# Designing a nanobody against Internalin B

The target is Internalin B (i-InlB2) from Microscilla marina: MMSMGCKRGKLDIDHVQHLEEKYKQYAKGEIDYSLNQTQKVWRISISNIPLKKIPSEICDLDALTMISLHNTEINQVPEICNSNKVETLHLTNSQISGKVTLPKSFARLKVLRLYSFKAKINNIYFPKDCLLEQIYLMHNDLKTINDSFSNLKKVKKLYLDGNKFKDIDLRSLKTLKTVYLYNNPIKDTTAIKLRHKGVKFYF

The starting nanobody, numbered sequentially along its chain: DVQLQASGGGSVQAGGSLRLSCVASQNIDSLFNNGWYRQVPGSQRERVALIDPDYTKYAGSVEGRFTISRDNAKNSIYLQMNNLKPEDSAVYYCRATFRDTYWGQGTQVTVSS

Predicted structure:
């Protein structure tokens, strides 16, 4: 609506304002975001809104690097858009449970937080050539490591607190530095430490 | 459900410092959108600072003067407030989200000229 001869394209804030209007009926709902120096949205957080999927407006935020979705109704791991540079994804207290196959689009992530306090994941499959460096899978029902964990070529930190591991073998993760296993029914912590030279474990 | 206990408020002269503490009833890594808000009578609560494991954010009016931090071992979130101004006087509330949004009881900060 500028009359000064400068045409204004649709701003990142316009996409966020559309989301805010779309969900304004949810009194506990919150949408938060951060702008960089060029007024592009690089981070968005959506909480306490009963989303069933990632809203399409997020794909219009081409500078976006971080998405946080908390306390939603998402029950299938969503695709992430190729149109932005998202490398950090938080999906916490969603409805994702059971056996989970992460989509190919997740291979480009560096940080993944995927846990819920009611809906429990009992197995998770990673796509080929994952760039994931930090993975937070706390408070699930994981008992075993499957072969797809060998796809984690860059992982350094693995948070598995509050799962069901009695034992674990992570030697296929060649870049691993730190593993958190608090509140697991581990039978022999010494055996795990001896098996994983150069990896720090917390029990 | 989550219980949050805020403390550390008090009266100080302008230019002084205070440190607010918020103790959570559970591990703060399981909480998100952790932060501090403040409220002046007759106004809505406004966000002062937000901390998640991967980022922090401050209101423009406090940036450079306030620092939010956390200590997982003590289940605590802190707000270090330096170079306090009279306009920082408010009731300060800590906040966290789990299944819902939870608020501490509030702690009064009064900054006199």
């Amino acid at each position: 609506m500028m009359s000064m001869g400068c045409k204004r394209g649709k701003l990142d804030i316009d996409h966020v304002q559309h989301l805010e209007e779309k969900y304004k009926q949810y009194a506990k709902g919150e949408i938060d975001y951060s702008l960089n120096q060029t007024q592009k949205v690089w981070r968005i957080s959506i909480s306490n809104i009963p989303l069933k999927k990632i809203p399409s407006e997020i794909c219009d935020l081409d500078a976006l690097t971080m998405i946080s979705l908390h306390n939603t109704e998402i029950n299938q791991v969503p695709e992430i858009c190729n149109s932005n540079k998202v490398e950090t994804l938080h999906l916490t207290n969603s409805q994702i449970s059971g056996k989970v196959t992460l989509p190919k689009s997740f291979a480009r992530l560096k940080v993944l937080r995927l846990y819920s306090f009611k809906a429990k994941i009992n197995n998770i499959y990673f796509p080929k050539d994952c760039l994931l460096e930090q993975i937070y899978l706390m408070h699930n029902d994981l008992k075993t490591i499957n072969d797809s964990f060998s796809n984690l070529k860059k992982v350094k930190k693995l948070y598995l607190d509050g799962n069901k591991f009695k034992d674990i073998d992570l030697r296929s993760l060649k870049t691993l530095k730190t593993v958190y296993l608090y509140n697991n029914p581990i039978k022999d912590t010494t055996a795990i430490k001896l098996r994983h030279k150069g990896v720090k474990f917390y029990f | 459900d989550v219980q949050l206990q805020a403390s550390g408020g008090g009266s100080v002269q302008a230019g002084g410092s205070l440190r607010l503490s918020c103790v959570a009833s559970q591990n703060i890594d399981s909480l998100f959108n952790n932060g501090w808000y403040r409220q002046v009578p007759g106004s809505q609560r406004e966000r002062v600072a937000l901390i998640d494991p991967d980022y922090t954010k401050y209101a423009g009016s406090v940036e450079g003067r306030f620092t939010i931090s956390r200590d997982n071992a003590k289940n605590s979130i802190y707000l270090q407030m330096n170079n306090l101004k009279p306009e920082d006087s408010a009731v300060y509330y800590c906040r966290a989200t789990f299944r819902d949004t939870y608020w501490g009881q509030g702690t009064q900060v009064t900054v006199s000229s």

Every structure and binding outcome here is predicted by computer, not measured.

## 1. What does F32H do?

The binder's F32, in CDR1, rests against target H70. Histidine here is expected to hurt, and the mutant has no reliable docked position. A smaller, more polar ring may make a poorer partner for H70.

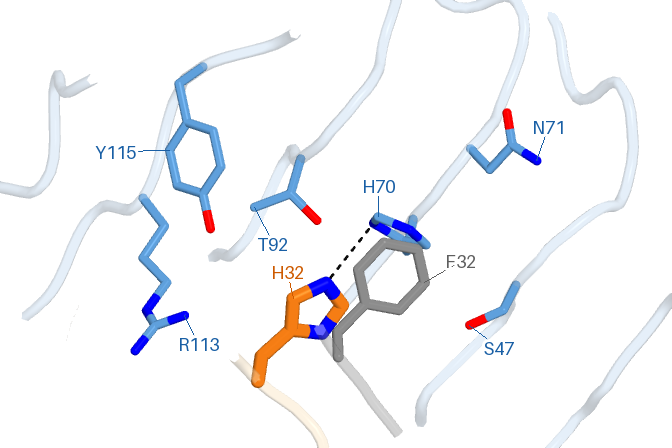
F32H near target S47, H70 and T92, with the old side chain gray, the new one orange and target residues blue. The close-ups each come from a single predicted structure, whose polar contacts are dashed; the description keeps to bonds found in a majority of the models.

## 2. How do S30M and F98W fare?

Binder S30, in CDR1, only grazes target H139, while F98, in CDR3, lies against target F117. The pair is expected to help and becomes the baseline. M30 reaches target Y115 and H139. W98 keeps F117 and adds backbone hydrogen bonds to target H70 and N71. Both larger side chains probably cover more surface, though neither is tested alone.

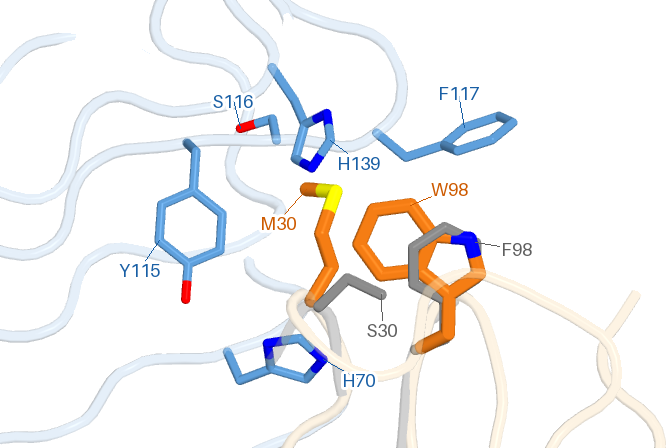
S30M and F98W among target H70, Y115, F117 and H139.

## 3. What about F32L with D52Y?

Binder F32 now touches target H70, H90 and T92, while D52, in CDR2, has no lasting partner. These swaps are expected to hurt badly, leaving no dependable pose. Losing the flat ring or crowding position 52 could be responsible.

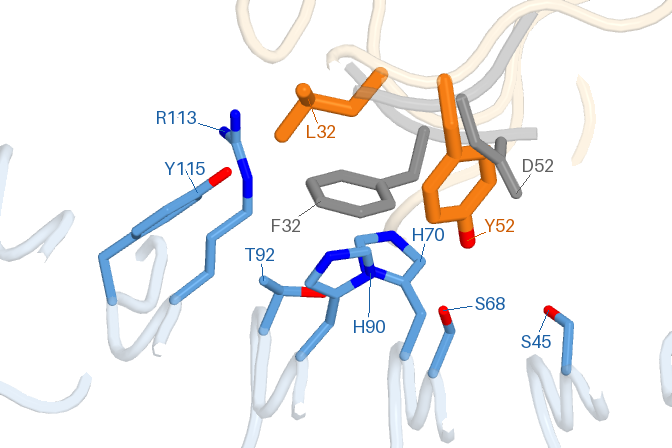
F32L and D52Y, laid onto the earlier pose, near target S45, H70 and H90.

## 4. Where do F32G and L50F lead?

This mutant removes the same binder ring and enlarges CDR2's L50, which brushes target D32 and R43. It too is expected to hurt severely, and its placement is uncertain. Glycine presumably leaves a gap over target H70, although L50F may share the blame.

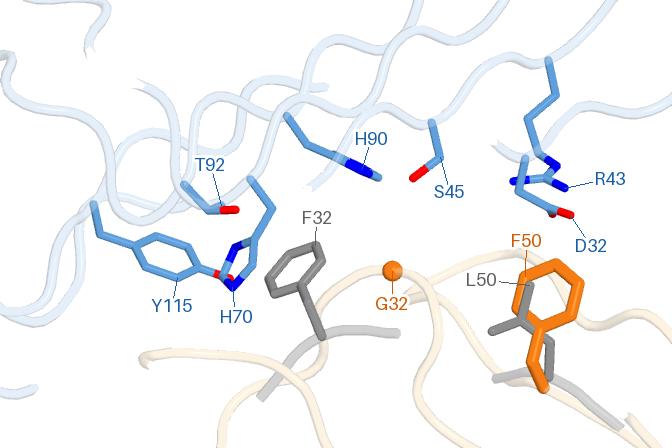
F32G and L50F, laid onto the earlier pose, near target D32, R43 and H70.

## 5. What comes of P53F, Y55F and W98F?

In the binder's CDR2, P53 meets target R113 and Y55 meets R43. Binder W98 sits on target F117, with backbone bonds to H70 and N71. Together the swaps are expected to help, and all carry forward.

F53 spreads over target H90, T92 and R113, F55 adds W42, and F98 retains F117 and the N71 bond. Elsewhere, binder M30 reaches F117, D52 bonds to H70 and D29 to Y115, while D54 releases H90. Broader ring contact in CDR2 plausibly explains the gain.

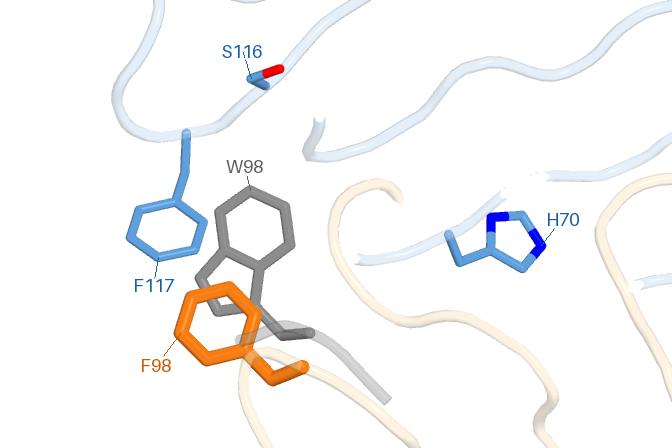
W98F beside target H70, S116 and F117.

## 6. How do M30I, R95P and D100N play out?

Binder M30 touches target Y115, F117 and H139. In CDR3, R95 forms a salt bridge with target E30, and D100 with target K28. The combination is expected to hurt greatly. I30 loses F117 and both bridges vanish. The lost charge pairs are likely culprits, and proline may also strain the loop.

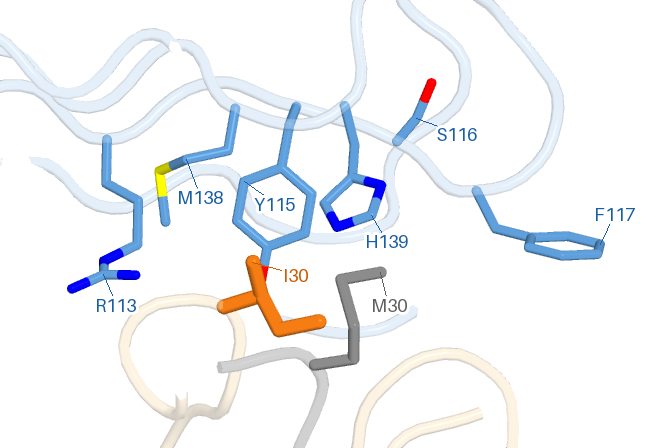
M30I near target Y115, F117 and H139.

## 7. What happens with D54I?

The binder's D54, in CDR2, has only a glancing contact with target Y136. Isoleucine is expected to hurt. It finds no stable partner, binder F53 trades target T92 for Y136, and D52 loses its H70 bond. An exposed greasy group may unsettle the loop, but the contacts give no clear answer.

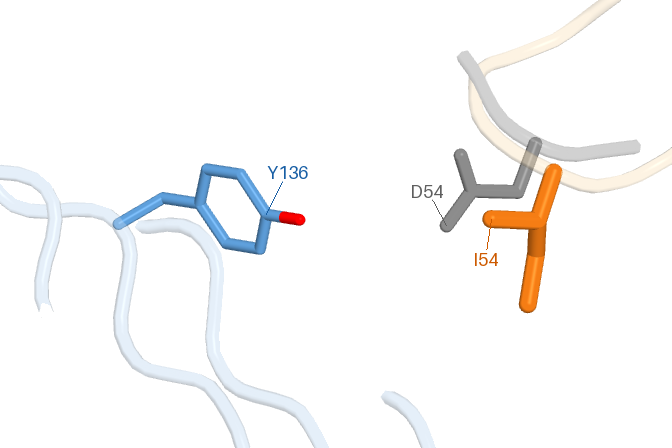
D54I beside target Y136.

## 8. What do F53Y and F55Y bring?

Binder F53 covers target H90, T92 and R113, and F55 covers W42 and R43. Adding hydroxyls to both is expected to hurt. Y55 gains a hydrogen bond to target S34, but Y53 exchanges T92 for H70, and binder D52 loses its bond there. The hydroxyls may cost more in lost water contacts than they repay.

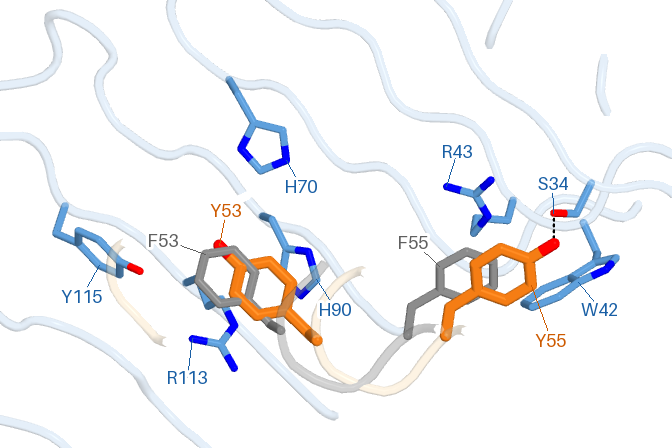
F53Y and F55Y among target S34, W42, R43, H70, H90 and R113.

## 9. How does the binder take F32S, F53N and T97A?

Binder F32 leans on target H70, and F53 on H90, T92 and R113. T97, in CDR3, skims target N48 and N71. Shrinking all three is expected to hurt sharply. The pose shifts, S32 and A97 make only faint contact, and N53 hydrogen-bonds to R113. Small polar groups apparently cannot replace the rings.

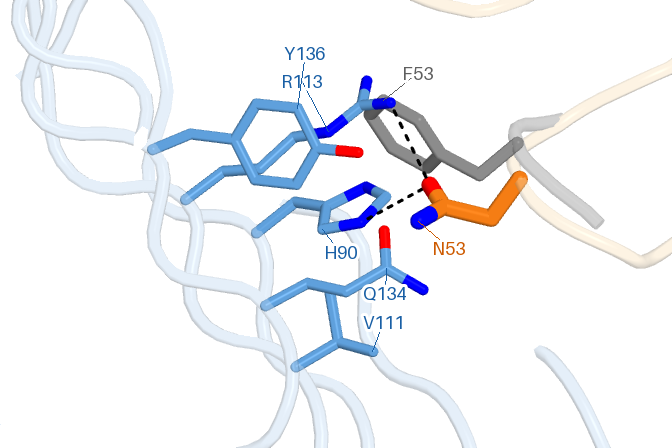
F53N near target H90, R113 and Y136, with the old binder laid onto the new pose.

## 10. What does R99E change?

Binder R99, in CDR3, touches target F117 and lies near the similarly positive K118. Reversing its charge is expected to make little difference, so the baseline stays. E99 keeps F117, while binder F53 slips off target T92. Any relief from repulsion seems small or offset.

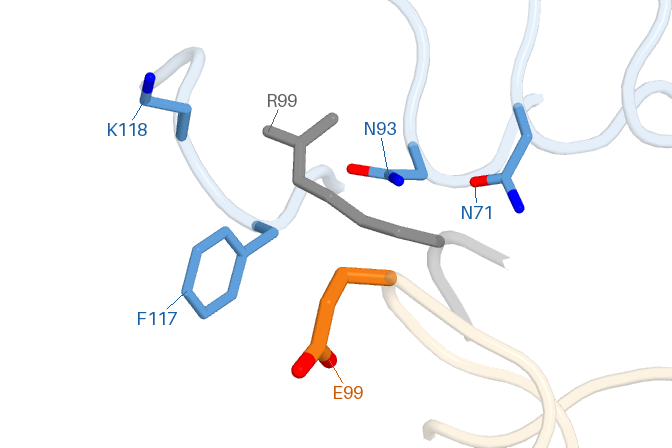
R99E near target N71, F117 and K118.

## 11. What is the effect of D52E?

The binder's D52 hydrogen-bonds to target H70. Lengthening it by one carbon is expected to help, giving a new baseline. E52 forms a salt bridge with target R43 and hydrogen bonds with S45 and S68. The extra reach probably delivers the same charge to better partners.

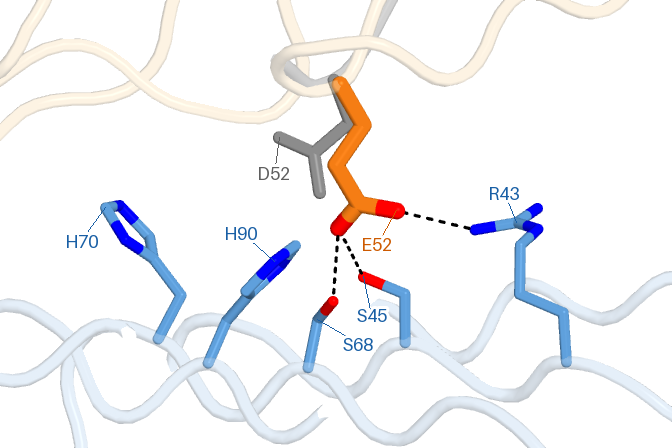
D52E among target R43, S45, S68 and H70.

## 12. And R99E alongside E52?

Binder R99 still sits by target F117 and K118. This time glutamate is expected to help, and it is kept. E99 holds F117 and gains a backbone hydrogen bond to target N71. Binder F32 picks up target S47, though D29 and N33 lose hydrogen bonds. Charge relief was available before too, so the benefit may depend on how the binder sits with E52.

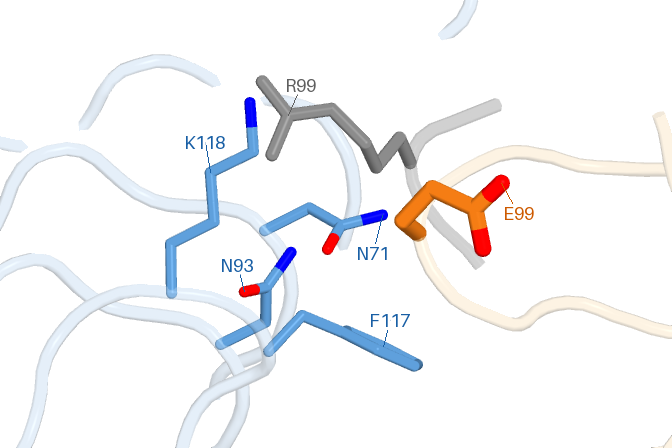
R99E in the E52 baseline, near target N71, F117 and K118.

## 13. What follows from M30H and E99D?

Binder M30 spans target Y115, F117 and H139, while E99 contacts F117 and N71. The double mutant is expected to hurt. H30 gives up Y115, and D99 drops the N71 bond. Either loss could matter, perhaps because both replacements are less flexible.

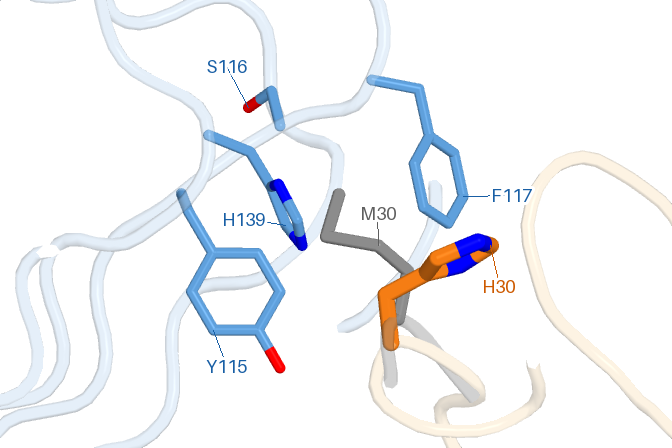
M30H near target Y115, F117 and H139.

## 14. What does F32Y do?

In this baseline, binder F32 nestles against target S47, S68 and H70. Tyrosine is expected to hurt. It keeps S47 and H70 but loses S68, and forms no new hydrogen bond, suggesting a snug site with no use for a hydroxyl.

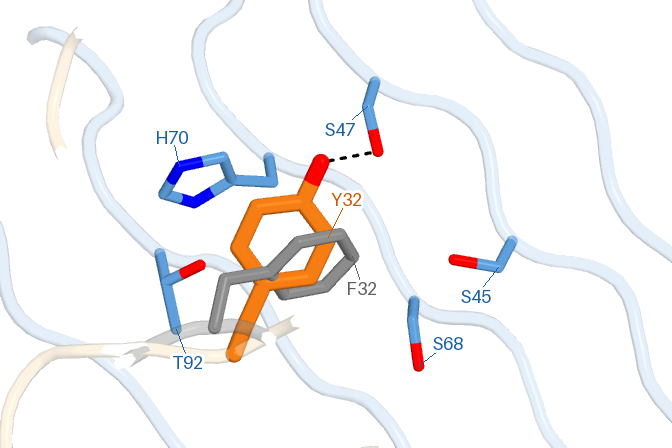
F32Y beside target S47, S68 and H70.

## 15. How does E99N compare?

Binder E99 lies on target F117 and bonds to N71 through the backbone. A shorter, neutral side chain is expected to hurt. N99 retains F117 but loses the bond, as D99 did. Glutamate's length may help position the backbone, and its charge may suit nearby target K118.

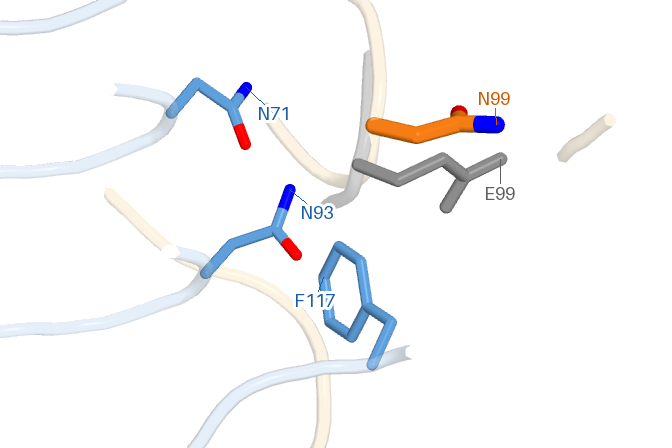
E99N near target N71, N93 and F117.

## 16. What about F55S?

The binder's F55 presses against target W42 and R43. This lone swap is expected to hurt a great deal. Serine makes only weak contact with those residues and target M66. The broad ring is probably needed to cover the tryptophan and arginine.

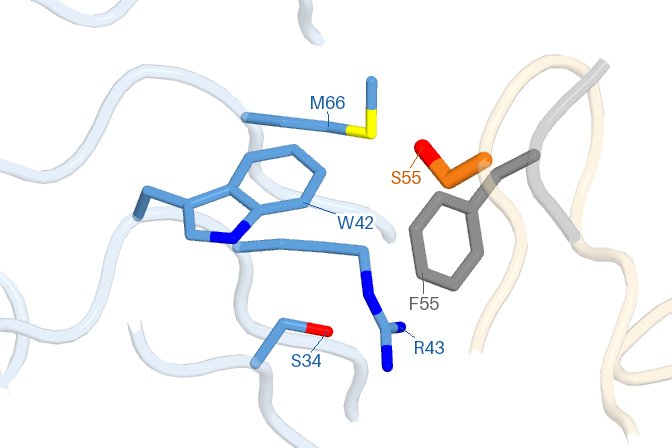
F55S near target W42, R43 and M66.

## 17. Where do F53V and T97I leave things?

Binder F53 rests on target H90 and R113, and T97 lightly touches H70 and N71. The pair is expected to hurt considerably. V53 leaves H90 for target Y136, and I97 settles against H70. Binder E52 abandons target R43 and S45 for R113. Losing the ring may reorganize CDR2, though T97I could contribute.

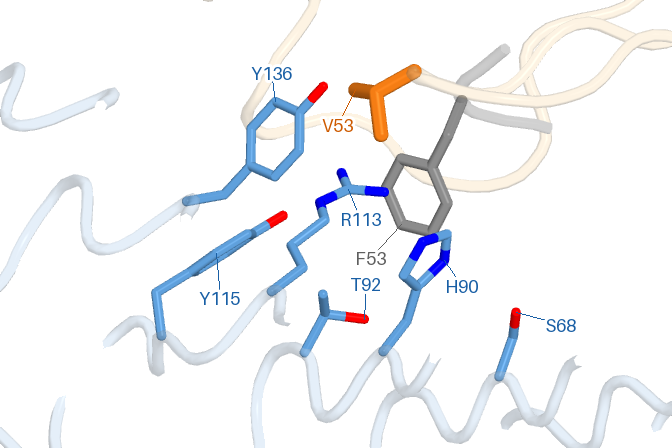
F53V among target H90, R113 and Y136.

## 18. What do F53E and D100H do together?

Again binder F53 starts on target H90 and R113, while D100 pairs with target K28. These swaps are expected to hurt heavily. E53 gains a salt bridge to R113 and a hydrogen bond to target Y136, but H100 has no firm partner. The pose moves, and binder M30 loses target Y115 and F117. The new bridge seemingly cannot offset these losses.

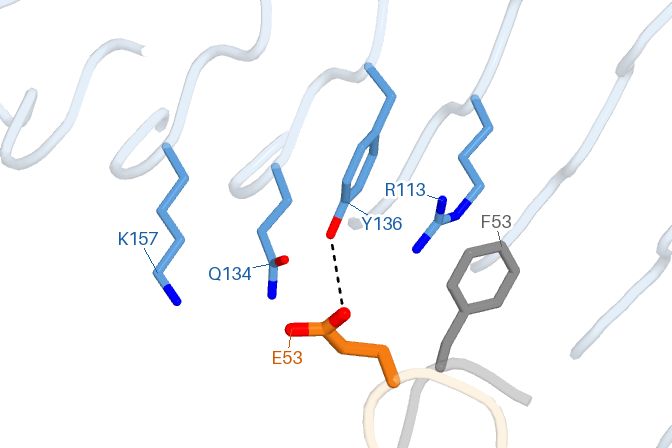
F53E near target R113 and Y136, with the old binder laid onto the new pose.

## What this target wants

The best design is mutant 12, carrying S30M, D52E, P53F, Y55F and R99E: DVQLQASGGGSVQAGGSLRLSCVASQNIDMLFNNGWYRQVPGSQRERVALIEFDFTKYAGSVEGRFTISRDNAKNSIYLQMNNLKPEDSAVYYCRATFEDTYWGQGTQVTVSS

It is predicted to bind far better than the start, with a confidently modelled interface.

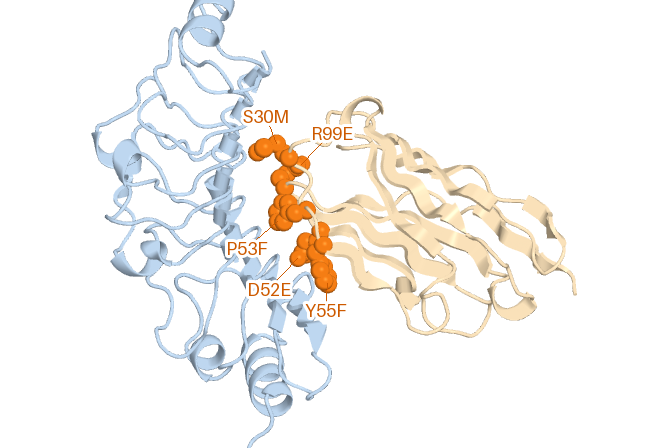
The final complex, with the target pale blue, the binder pale orange and changed side chains as orange spheres.

The predictions favor phenylalanines across the binder's face: F32 on target S47, S68 and H70, F53 on H90 and R113, and F55 on W42 and R43. Single swaps support F32 and F55, while the case for F53 rests on combined mutants. Binder F98 covers target F117, where tryptophan also appears workable, and flexible M30 spans Y115, F117 and H139.

They also favor well-placed charges. Binder E52 reaches target R43 and S45, and with it present, E99 is preferred beside target N71 and F117. The remaining salt bridges join binder R47 and K57 to target D32, R95 to target E30, and D100 to target K28.

The modelling argues against shrinking the binder's rings at 32, 53 and 55 or adding hydroxyls to them, shortening E99, making D54 greasy, or breaking the CDR3 salt bridges. A new polar contact is unlikely to pay if it costs the surrounding fit.